Designing a nanobody against a streptococcal DUF1934 protein

The starting design was a nanobody of 121 residues, modelled against a DUF1934 domain-containing protein from Streptococcus. All structures and binding outcomes described here were computed rather than measured.

Target sequence: MKIKLENTITIDNQIDVITEEYEAEWVKKGDIHYFSYSNNEKEKVVIKYKENELVMSRFSSPTSVMRFRLKNYDNAKIATPMGLQNLVTKTNHLEMDVQHKKIFLHYDLLIEPETDNILASYQLLLNWFD

Starting nanobody sequence: QVQLQESGGGLVQAGGSLRLSCTYSGQSFNILLMGWFRQAPGKERETVATIPSIGDRPQYADAVKGRFTISRDNAKDTVYLEMNSLKPEDTAVYYCASLSLRPSPRFTVNWGQGTQVTVSS

Folding the sequences together gives this model.
Amino acid sequence: MKIKLENTITIDNQIDVITEEYEAEWVKKGDIHYFSYSNNEKEKVVIKYKENELVMSRFSSPTSVMRFRLKNYDNAKIATPMGLQNLVTKTNHLEMDVQHKKIFLHYDLLIEPETDNILASYQLLLNWFD
Amino acid sequence: QVQLQESGGGLVQAGGSLRLSCTYSGQSFNILLMGWFRQAPGKERETVATIPSIGDRPQYADAVKGRFTISRDNAKDTVYLEMNSLKPEDTAVYYCASLSLRPSPRFTVNWGQGTQVTVSS
Repeated sequence: MKIKLENTITIDNQIDVITEEYEAEWVKKGDIHYFSYSNNEKEKVVIKYKENELVMSRFSSPTSVMRFRLKNYDNAKIATPMGLQNLVTKTNHLEMDVQHKKIFLHYDLLIEPETDNILASYQLLLNWFD
Repeated sequence: QVQLQESGGGLVQAGGSLRLSCTYSGQSFNILLMGWFRQAPGKERETVATIPSIGDRPQYADAVKGRFTISRDNAKDTVYLEMNSLKPEDTAVYYCASLSLRPSPRFTVNWGQGTQVTVSS
């Protein structure tokens, strides 16, 4: 099956839209959904969705992990060539529509929780299909 | 693309001071962090200090805390490293780097060419 990711990114009033499509696997274990695919850098990506929480793991060296809980601040550990960066997500919207096979995730990326110092804002639409 | 130019390296006696400068140009709107890194012969490149583009929360490696100060001057598109109480173990090539945000929250790093700092005993 396939997964399509449309990511709208806003940095300092500049907007960029990136669309990616991958061959993917979907597994449901109870009320937990797992999506997995290999990205263009040949890194495995696993998205775990349960209720009002999404965890995205990118198996870089070291592994990158971003956590998103609706209306919360969470940790984002992201591998970069400057080392592992400890950042923060603020999740403004998170919704799964299983009937229409969509996940909506809107979040801000910050350096510190509970500040107005937003590095970037993301609107991610994830759609899976055969 | 961001271009980085370091200056201010050289030879200094132990206990002395140096100030490194890094001027950046090109696309800077998506720079999240600037930093100084160093690589001694036979060792891996290591973080020395970083400073965010927003706010004023520098971070330092333990080995340089209290001796080094990172700062920035946004009007001059320049980041500085003030190095005090220098020790022979601070001898290395010092690199300026920028961390830029990319889509799918990935980051791109741009490196300067490096400037040699040599601390004699």

Residues are numbered sequentially along each chain, without an antibody numbering scheme. The nanobody sat mainly on the target's strands, with its CDR3 loop making most of the contacts. In that loop, Leu101, Pro103, Pro105 and Phe107 covered a largely hydrophobic surface that included target Ile9, Ile11, Ile18, Met66, Ile78 and Tyr122. Binder Phe37, Leu99 and Val109 gathered around target Met82, while binder Arg57 and Arg106 formed salt bridges with target Glu112 and Glu41, respectively. Each new design was made from the running best and compared with it.

1. Changing Ser100 to Thr, Pro103 to Arg and Ser104 to Asn in the binder's CDR3 was expected to raise affinity. Position 100 made no lasting contact either way. Arg103 kept the proline's contact with target Ile18 but lost Ile9. Asn104 exchanged the serine's hydrogen bond to target Glu20 for one to Asn7 and added a backbone bond to target Arg58, as did binder Pro105. Better anchoring of the loop may explain the gain, although no substitution was tested alone. This design became the running best.

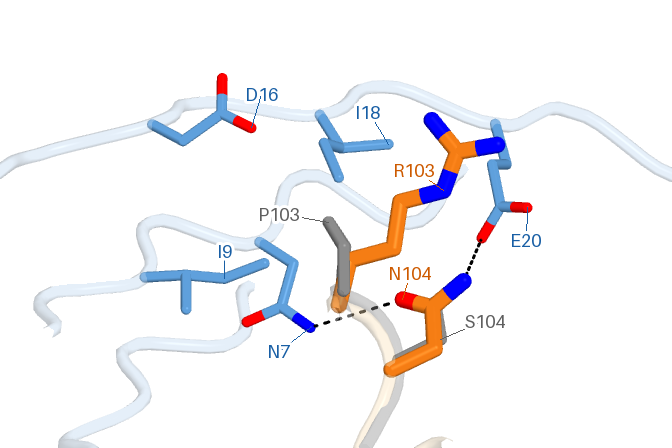
Ser104 to Asn and Pro103 to Arg near target Asn7, Ile9, Asp16, Ile18 and Glu20, with old side chains gray, new ones orange and target residues blue. Here and below, any dashes link polar atoms that lie close in one sampled model; some don't hold up in repeat predictions, and the text doesn't count them.

2. The model indicated that Asn104 to Gly with Val109 to Ala strengthened the interface. Gly104 gave up the hydrogen bonds to target Asn7 and Arg58 and only grazed the surface. Ala109 kept target Pro81 but no longer reached Met82. These losses did not explain the improvement, though glycine's flexibility may have eased the loop's fit. Both substitutions were carried forward.

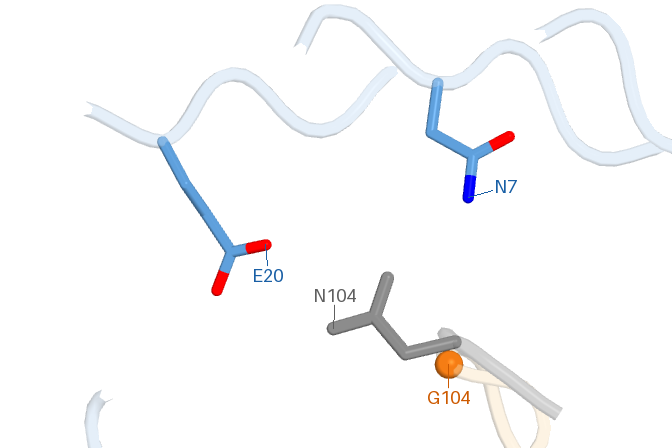
Asn104 to Gly beside target Asn7 and Glu20.

3. With Phe29 to Met in CDR1 and Pro52 to Arg in CDR2, the binder was predicted to bind better. Phe29 had by then lain against target Ile11 and Asp12, and methionine kept only Asp12. Pro52 no longer made a steady contact, whereas the long arginine rested against target Ile111 and hydrogen-bonded to Gln85 and the backbone of Asn86. That new reach was the likelier source of the gain, though it was not isolated. This design became the running best.

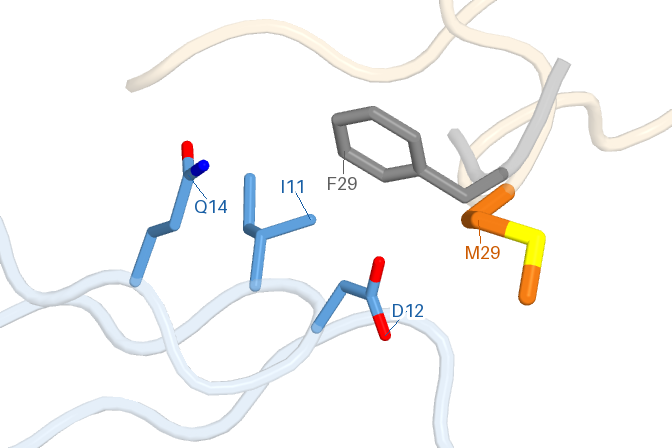
Phe29 to Met near target Ile11, Asp12 and Gln14.

4. Leu33 to Ser with Arg106 to Tyr was expected to lower affinity. Position 33, in CDR1, touched the target only lightly with either residue. Arg106 had formed salt bridges with target Glu41 and Glu43, despite the like charge of nearby Arg58. Neutral tyrosine lost them and merely brushed Arg58, which suggested that this acidic patch rewarded a positive charge. The third design remained the running best.

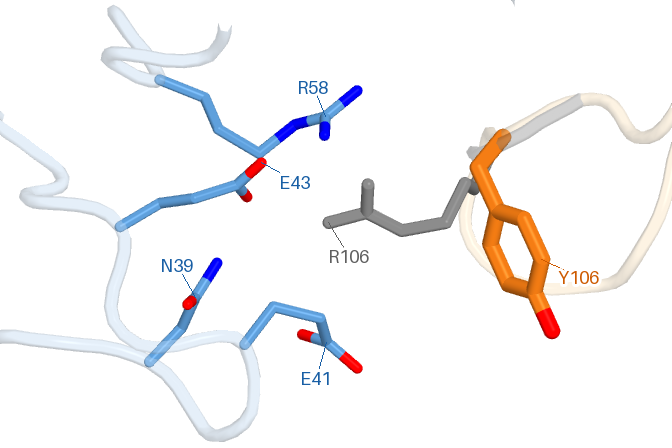
Arg106 to Tyr among target Asn39, Glu41, Glu43 and Arg58.

5. In the model, Ala97 to Leu with Pro105 to Val left the interface about as strong as before. Leu97 made fuller contact with target Met82. Val105 kept target Met66 and Tyr122 but lost Ile78, Leu109 and the backbone bond to Arg58, while binder Gly104 gained a backbone bond to Tyr122. Gains and losses may have cancelled, and neither substitution was kept.

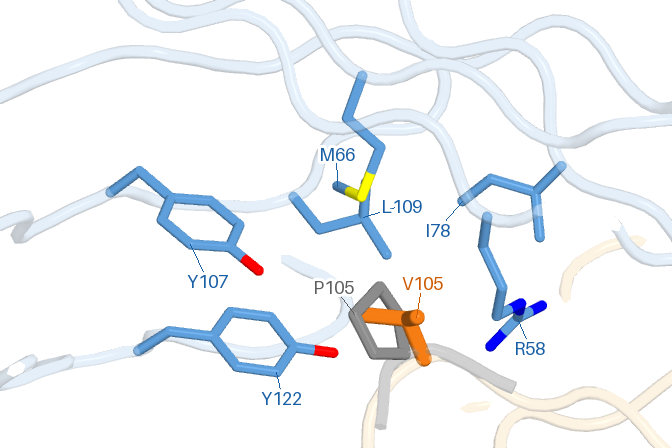
Pro105 to Val near target Arg58, Met66, Ile78, Leu109 and Tyr122.

6. Given Leu32 to Asn and Leu101 to Phe, the binder was predicted to bind far worse. Leu32, in CDR1, had nestled against target Gln85, Leu87 and Ile111. Polar asparagine left that site and hydrogen-bonded to the backbone of target Leu119. Phe101 kept target Leu109 and Leu119 and added Leu87, but the pose shifted and binder Arg52 lost its bonds to Gln85 and Asn86. New contacts elsewhere apparently could not compensate, and the design was discarded.

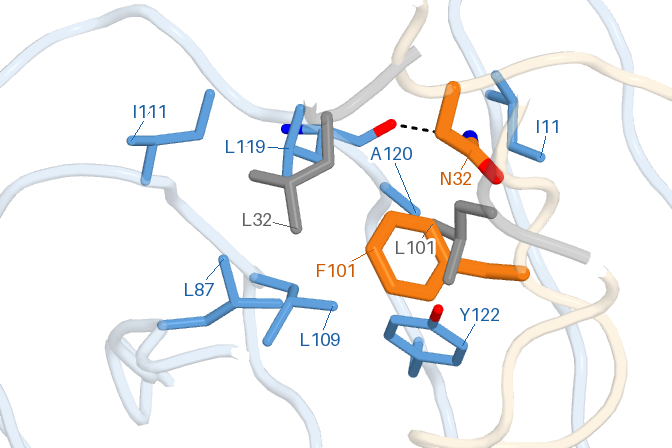
Leu101 to Phe and Leu32 to Asn near target Leu87, Leu109, Ile111 and Leu119.

7. Arg106 to Lys with Thr108 to Trp was expected to lower affinity sharply. Lysine kept the salt bridge to target Glu41 but not to Glu43, perhaps because its compact amino group could not span both as arginine's broad guanidinium had. Trp108, like threonine, only skimmed target Pro81, and binder Pro105 lost target Ile78. Charge alone seemed insufficient at 106, although the bulky tryptophan may have shared the blame. The running best was unchanged.

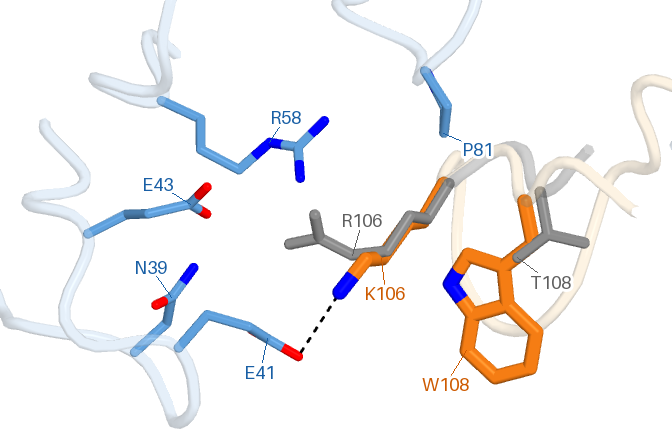
Arg106 to Lys and Thr108 to Trp with target Glu41, Glu43, Arg58 and Pro81.

8. The model indicated that Leu101 to His, Arg103 to Lys and Pro105 to Ala greatly weakened the interface. His101 moved from target Leu109 and Leu119 to Ile11 and Tyr122, hydrogen-bonding to the latter. Lys103 kept target Ile18 but lacked the salt bridge that Arg103 had by then formed with Asp16. Ala105 retained target Met66 and the backbone bond to Arg58 but lost Ile78, Leu109 and Tyr122. Binder Arg52 also released Gln85. The losses probably added up, and none of these substitutions was kept.

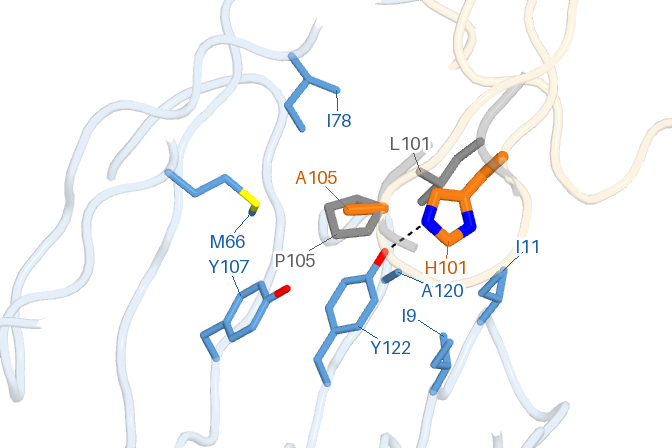
Pro105 to Ala and Leu101 to His near target Ile11, Met66, Ile78 and Tyr122.

9. With Ile54 to Leu, Leu99 to Thr and Leu101 to Ile, predicted binding was worse. Leu54, in CDR2, preserved contacts with target Ile111 and Asn117. The shorter Thr99 held target Met82 but lost Thr80 and Gln85, and Ile101 traded target Leu109 for Ala120. Binder Arg52 gained a salt bridge with target Glu112 at the expense of its bonds to Gln85 and Asn86. A looser hold around Gln85 was a plausible cause, and the design was set aside.

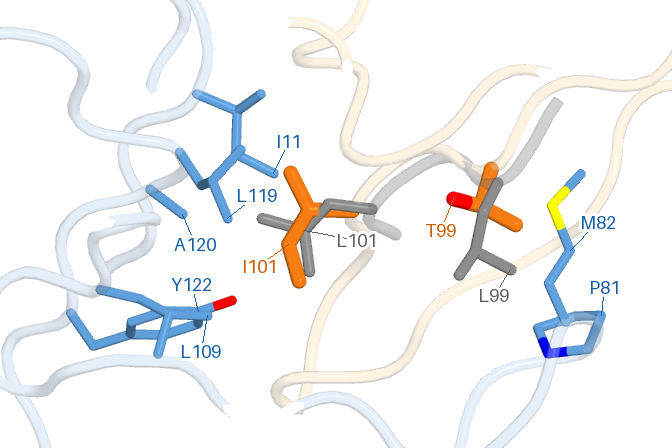
Leu101 to Ile and Leu99 to Thr near target Met82, Leu109, Leu119 and Ala120.

10. Leu32 to Pro with Phe107 to Tyr was expected to reduce affinity greatly. Pro32 touched target Leu119 in place of Gln85, Leu87 and Ile111, and binder Arg52 and Leu99 both lost Gln85. Tyr107 kept the phenylalanine's contacts with target Ile78, Thr80 and Leu87, but brought a hydroxyl into largely nonpolar surroundings. Either substitution could have been costly, and neither was kept.

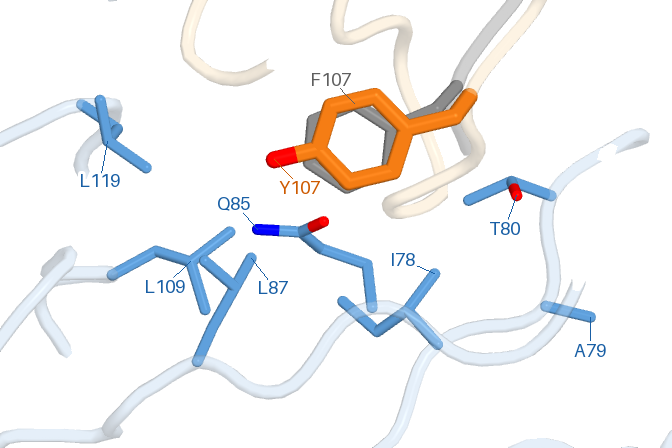
Phe107 to Tyr among target Ile78, Thr80, Gln85 and Leu87.

11. According to the model, Arg103 to Leu with Phe107 to Arg weakened the interface severely. The binder could not be placed reliably, so its new contacts were unknown. Leucine could not replace the salt bridge to target Asp16, and arginine would have put a charge where Phe107 met target Ile78 and Leu87. Both were plausible liabilities, and the third design still stood.

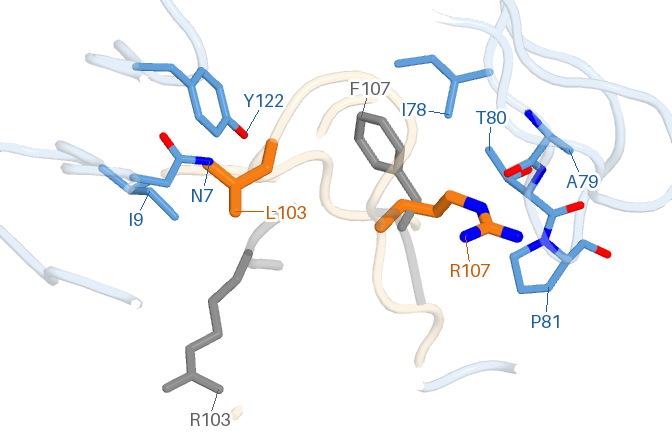
Phe107 to Arg and Arg103 to Leu, laid onto the earlier design's pose, near target Asn7, Ile9, Ile78 and Thr80.

12. Carrying Arg103 to Ile and Ala109 to Leu, the binder was predicted to bind worse. Ile103 lost the salt bridge to target Asp16 and settled among Leu5, Asn7, Ile18, Glu20 and Leu124. Leu109 touched target Pro81, as alanine had. The pose shifted, separating binder Leu32 from target Ile111 and binder Leu99 from Gln85. The broader packing at 103 apparently did not repay these losses, and the design was dropped.

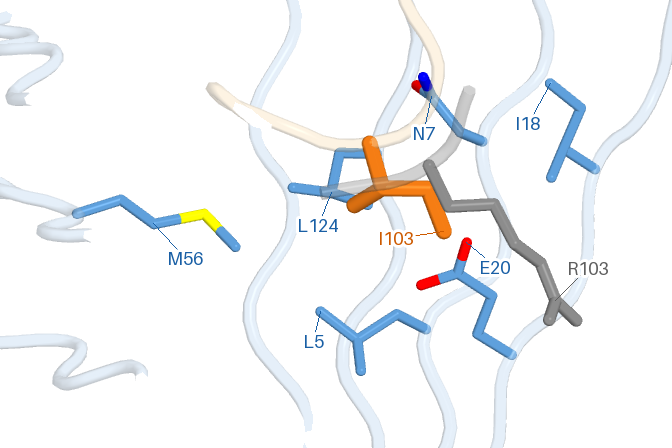
Arg103 to Ile, with the old binder laid onto the new pose, near target Leu5, Asn7, Ile18, Glu20 and Leu124.

13. Leu32 to Phe with Ala109 to Ser was expected to lower affinity. Phe32 still met target Gln85, Leu87 and Ile111, and Ser109 still met Pro81. However, binder Arg52 lost its hydrogen bond to Gln85, possibly because the larger ring disturbed their shared site. The running best did not change.

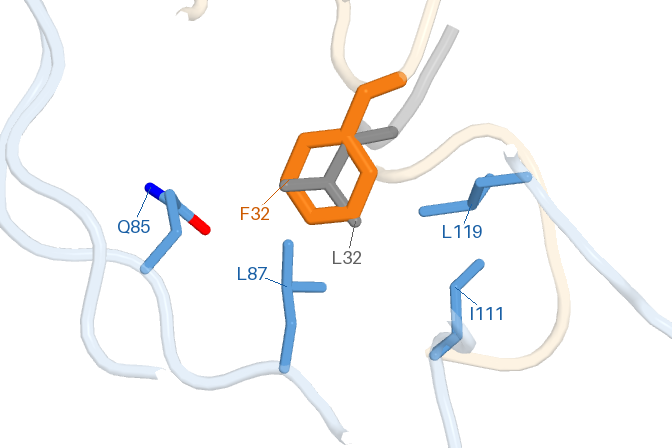
Leu32 to Phe among target Gln85, Leu87, Ile111 and Leu119.

14. The model indicated that Leu101 to Pro with Gly104 to Lys strengthened the interface. Pro101 gave up target Leu109 and Leu119 for Ala120. Where glycine had made only glancing contact, Lys104 lay along target Asn7, formed salt bridges with Glu20 and Glu41, and made a backbone bond to Arg58. Binder Arg102 also gained a backbone bond to target Tyr122. Lysine's charge suited these glutamates, and proline may have stiffened the loop, but their contributions were not separated. This design became the running best.

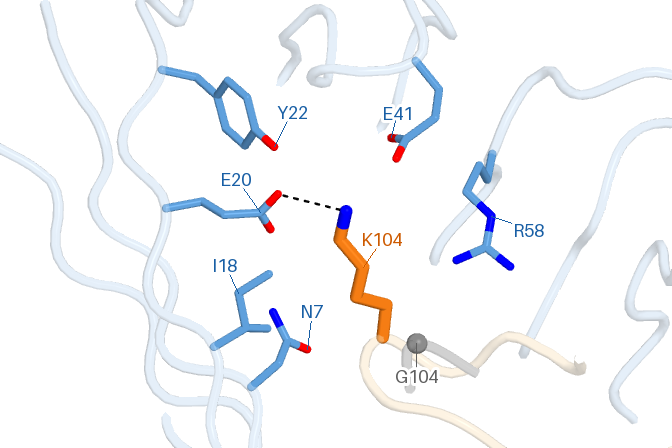
Gly104 to Lys near target Asn7, Glu20, Glu41 and Arg58.

15. With Leu32 to Phe and Arg102 to Ala, predicted binding was worse. Phe32 matched the leucine's contacts, which now included target Leu119, and Ala102 kept the backbone bond to target Tyr122. Yet binder Arg52 again lost Gln85, while Pro101 lost target Ala120 and Arg103 lay less closely against target Asp16. The recurring loss at Gln85 cast suspicion on Phe32, and neither substitution was kept.

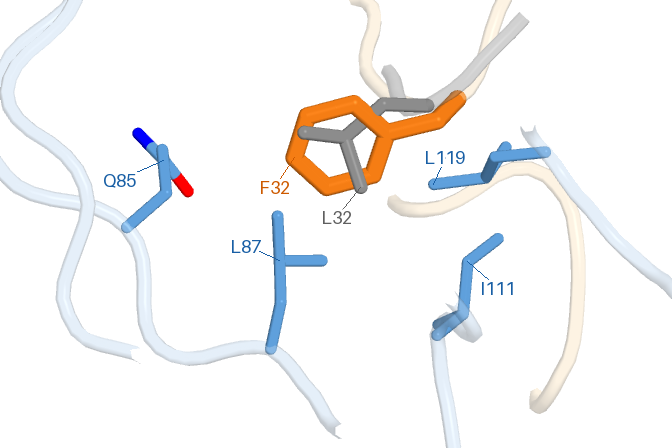
Leu32 to Phe beside target Gln85, Leu87, Ile111 and Leu119.

16. Ser28 to Thr with Leu33 to Glu was expected to leave affinity about the same. Position 28, in CDR1, had no lasting contact in either form. Glu33 kept the contact with target Met82 and added a hydrogen bond to Gln85, whose benefit may have been offset by the cost of partly burying a charge. The running best was retained.

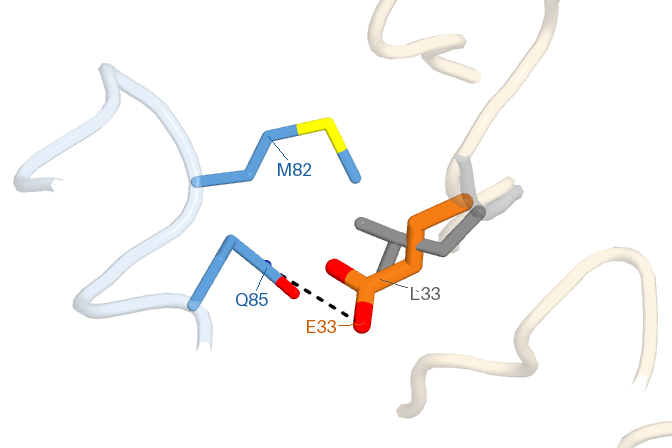
Leu33 to Glu beside target Met82 and Gln85.

The fourteenth design was the best overall, with a confidently modelled interface and far better predicted binding than the start. It carried Met29, Arg52, Thr100, Pro101, Arg103, Lys104 and Ala109.

Final nanobody sequence: QVQLQESGGGLVQAGGSLRLSCTYSGQSMNILLMGWFRQAPGKERETVATIRSIGDRPQYADAVKGRFTISRDNAKDTVYLEMNSLKPEDTAVYYCASLTPRRKPRFTANWGQGTQVTVSS

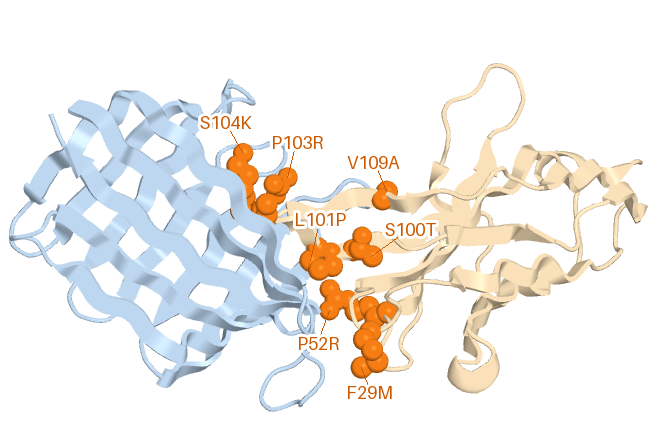
The final complex, with the target pale blue, the binder pale orange and side chains that differ from the start shown as orange spheres.

Because substitutions were made in groups, preferences at single positions remained inferences. The predictions favored a CDR3 with long, positively charged side chains facing the target's acidic residues: Arg103 at Asp16, Lys104 at Glu20 and Glu41, and Arg106 at Glu41 and Glu43. Beside these they favored nonpolar packing, with Pro105 against target Met66 and Tyr122, Phe107 against Ile78 and Leu87, and Leu99 against Thr80, Met82 and Gln85. Backbone bonds to target Arg58 and Tyr122 also anchored the loop.

Outside CDR3, the predictions favored Leu32 against target Leu87 and Ile111, with Arg52 bonded to Gln85 and Asn86. Every design that replaced Leu32, or otherwise broke the bond from Arg52 to Gln85, was predicted to bind worse. Other changes to avoid were replacing Arg103 or Arg106, even with lysine, putting a polar or charged group at 107, and placing an aromatic ring at 101.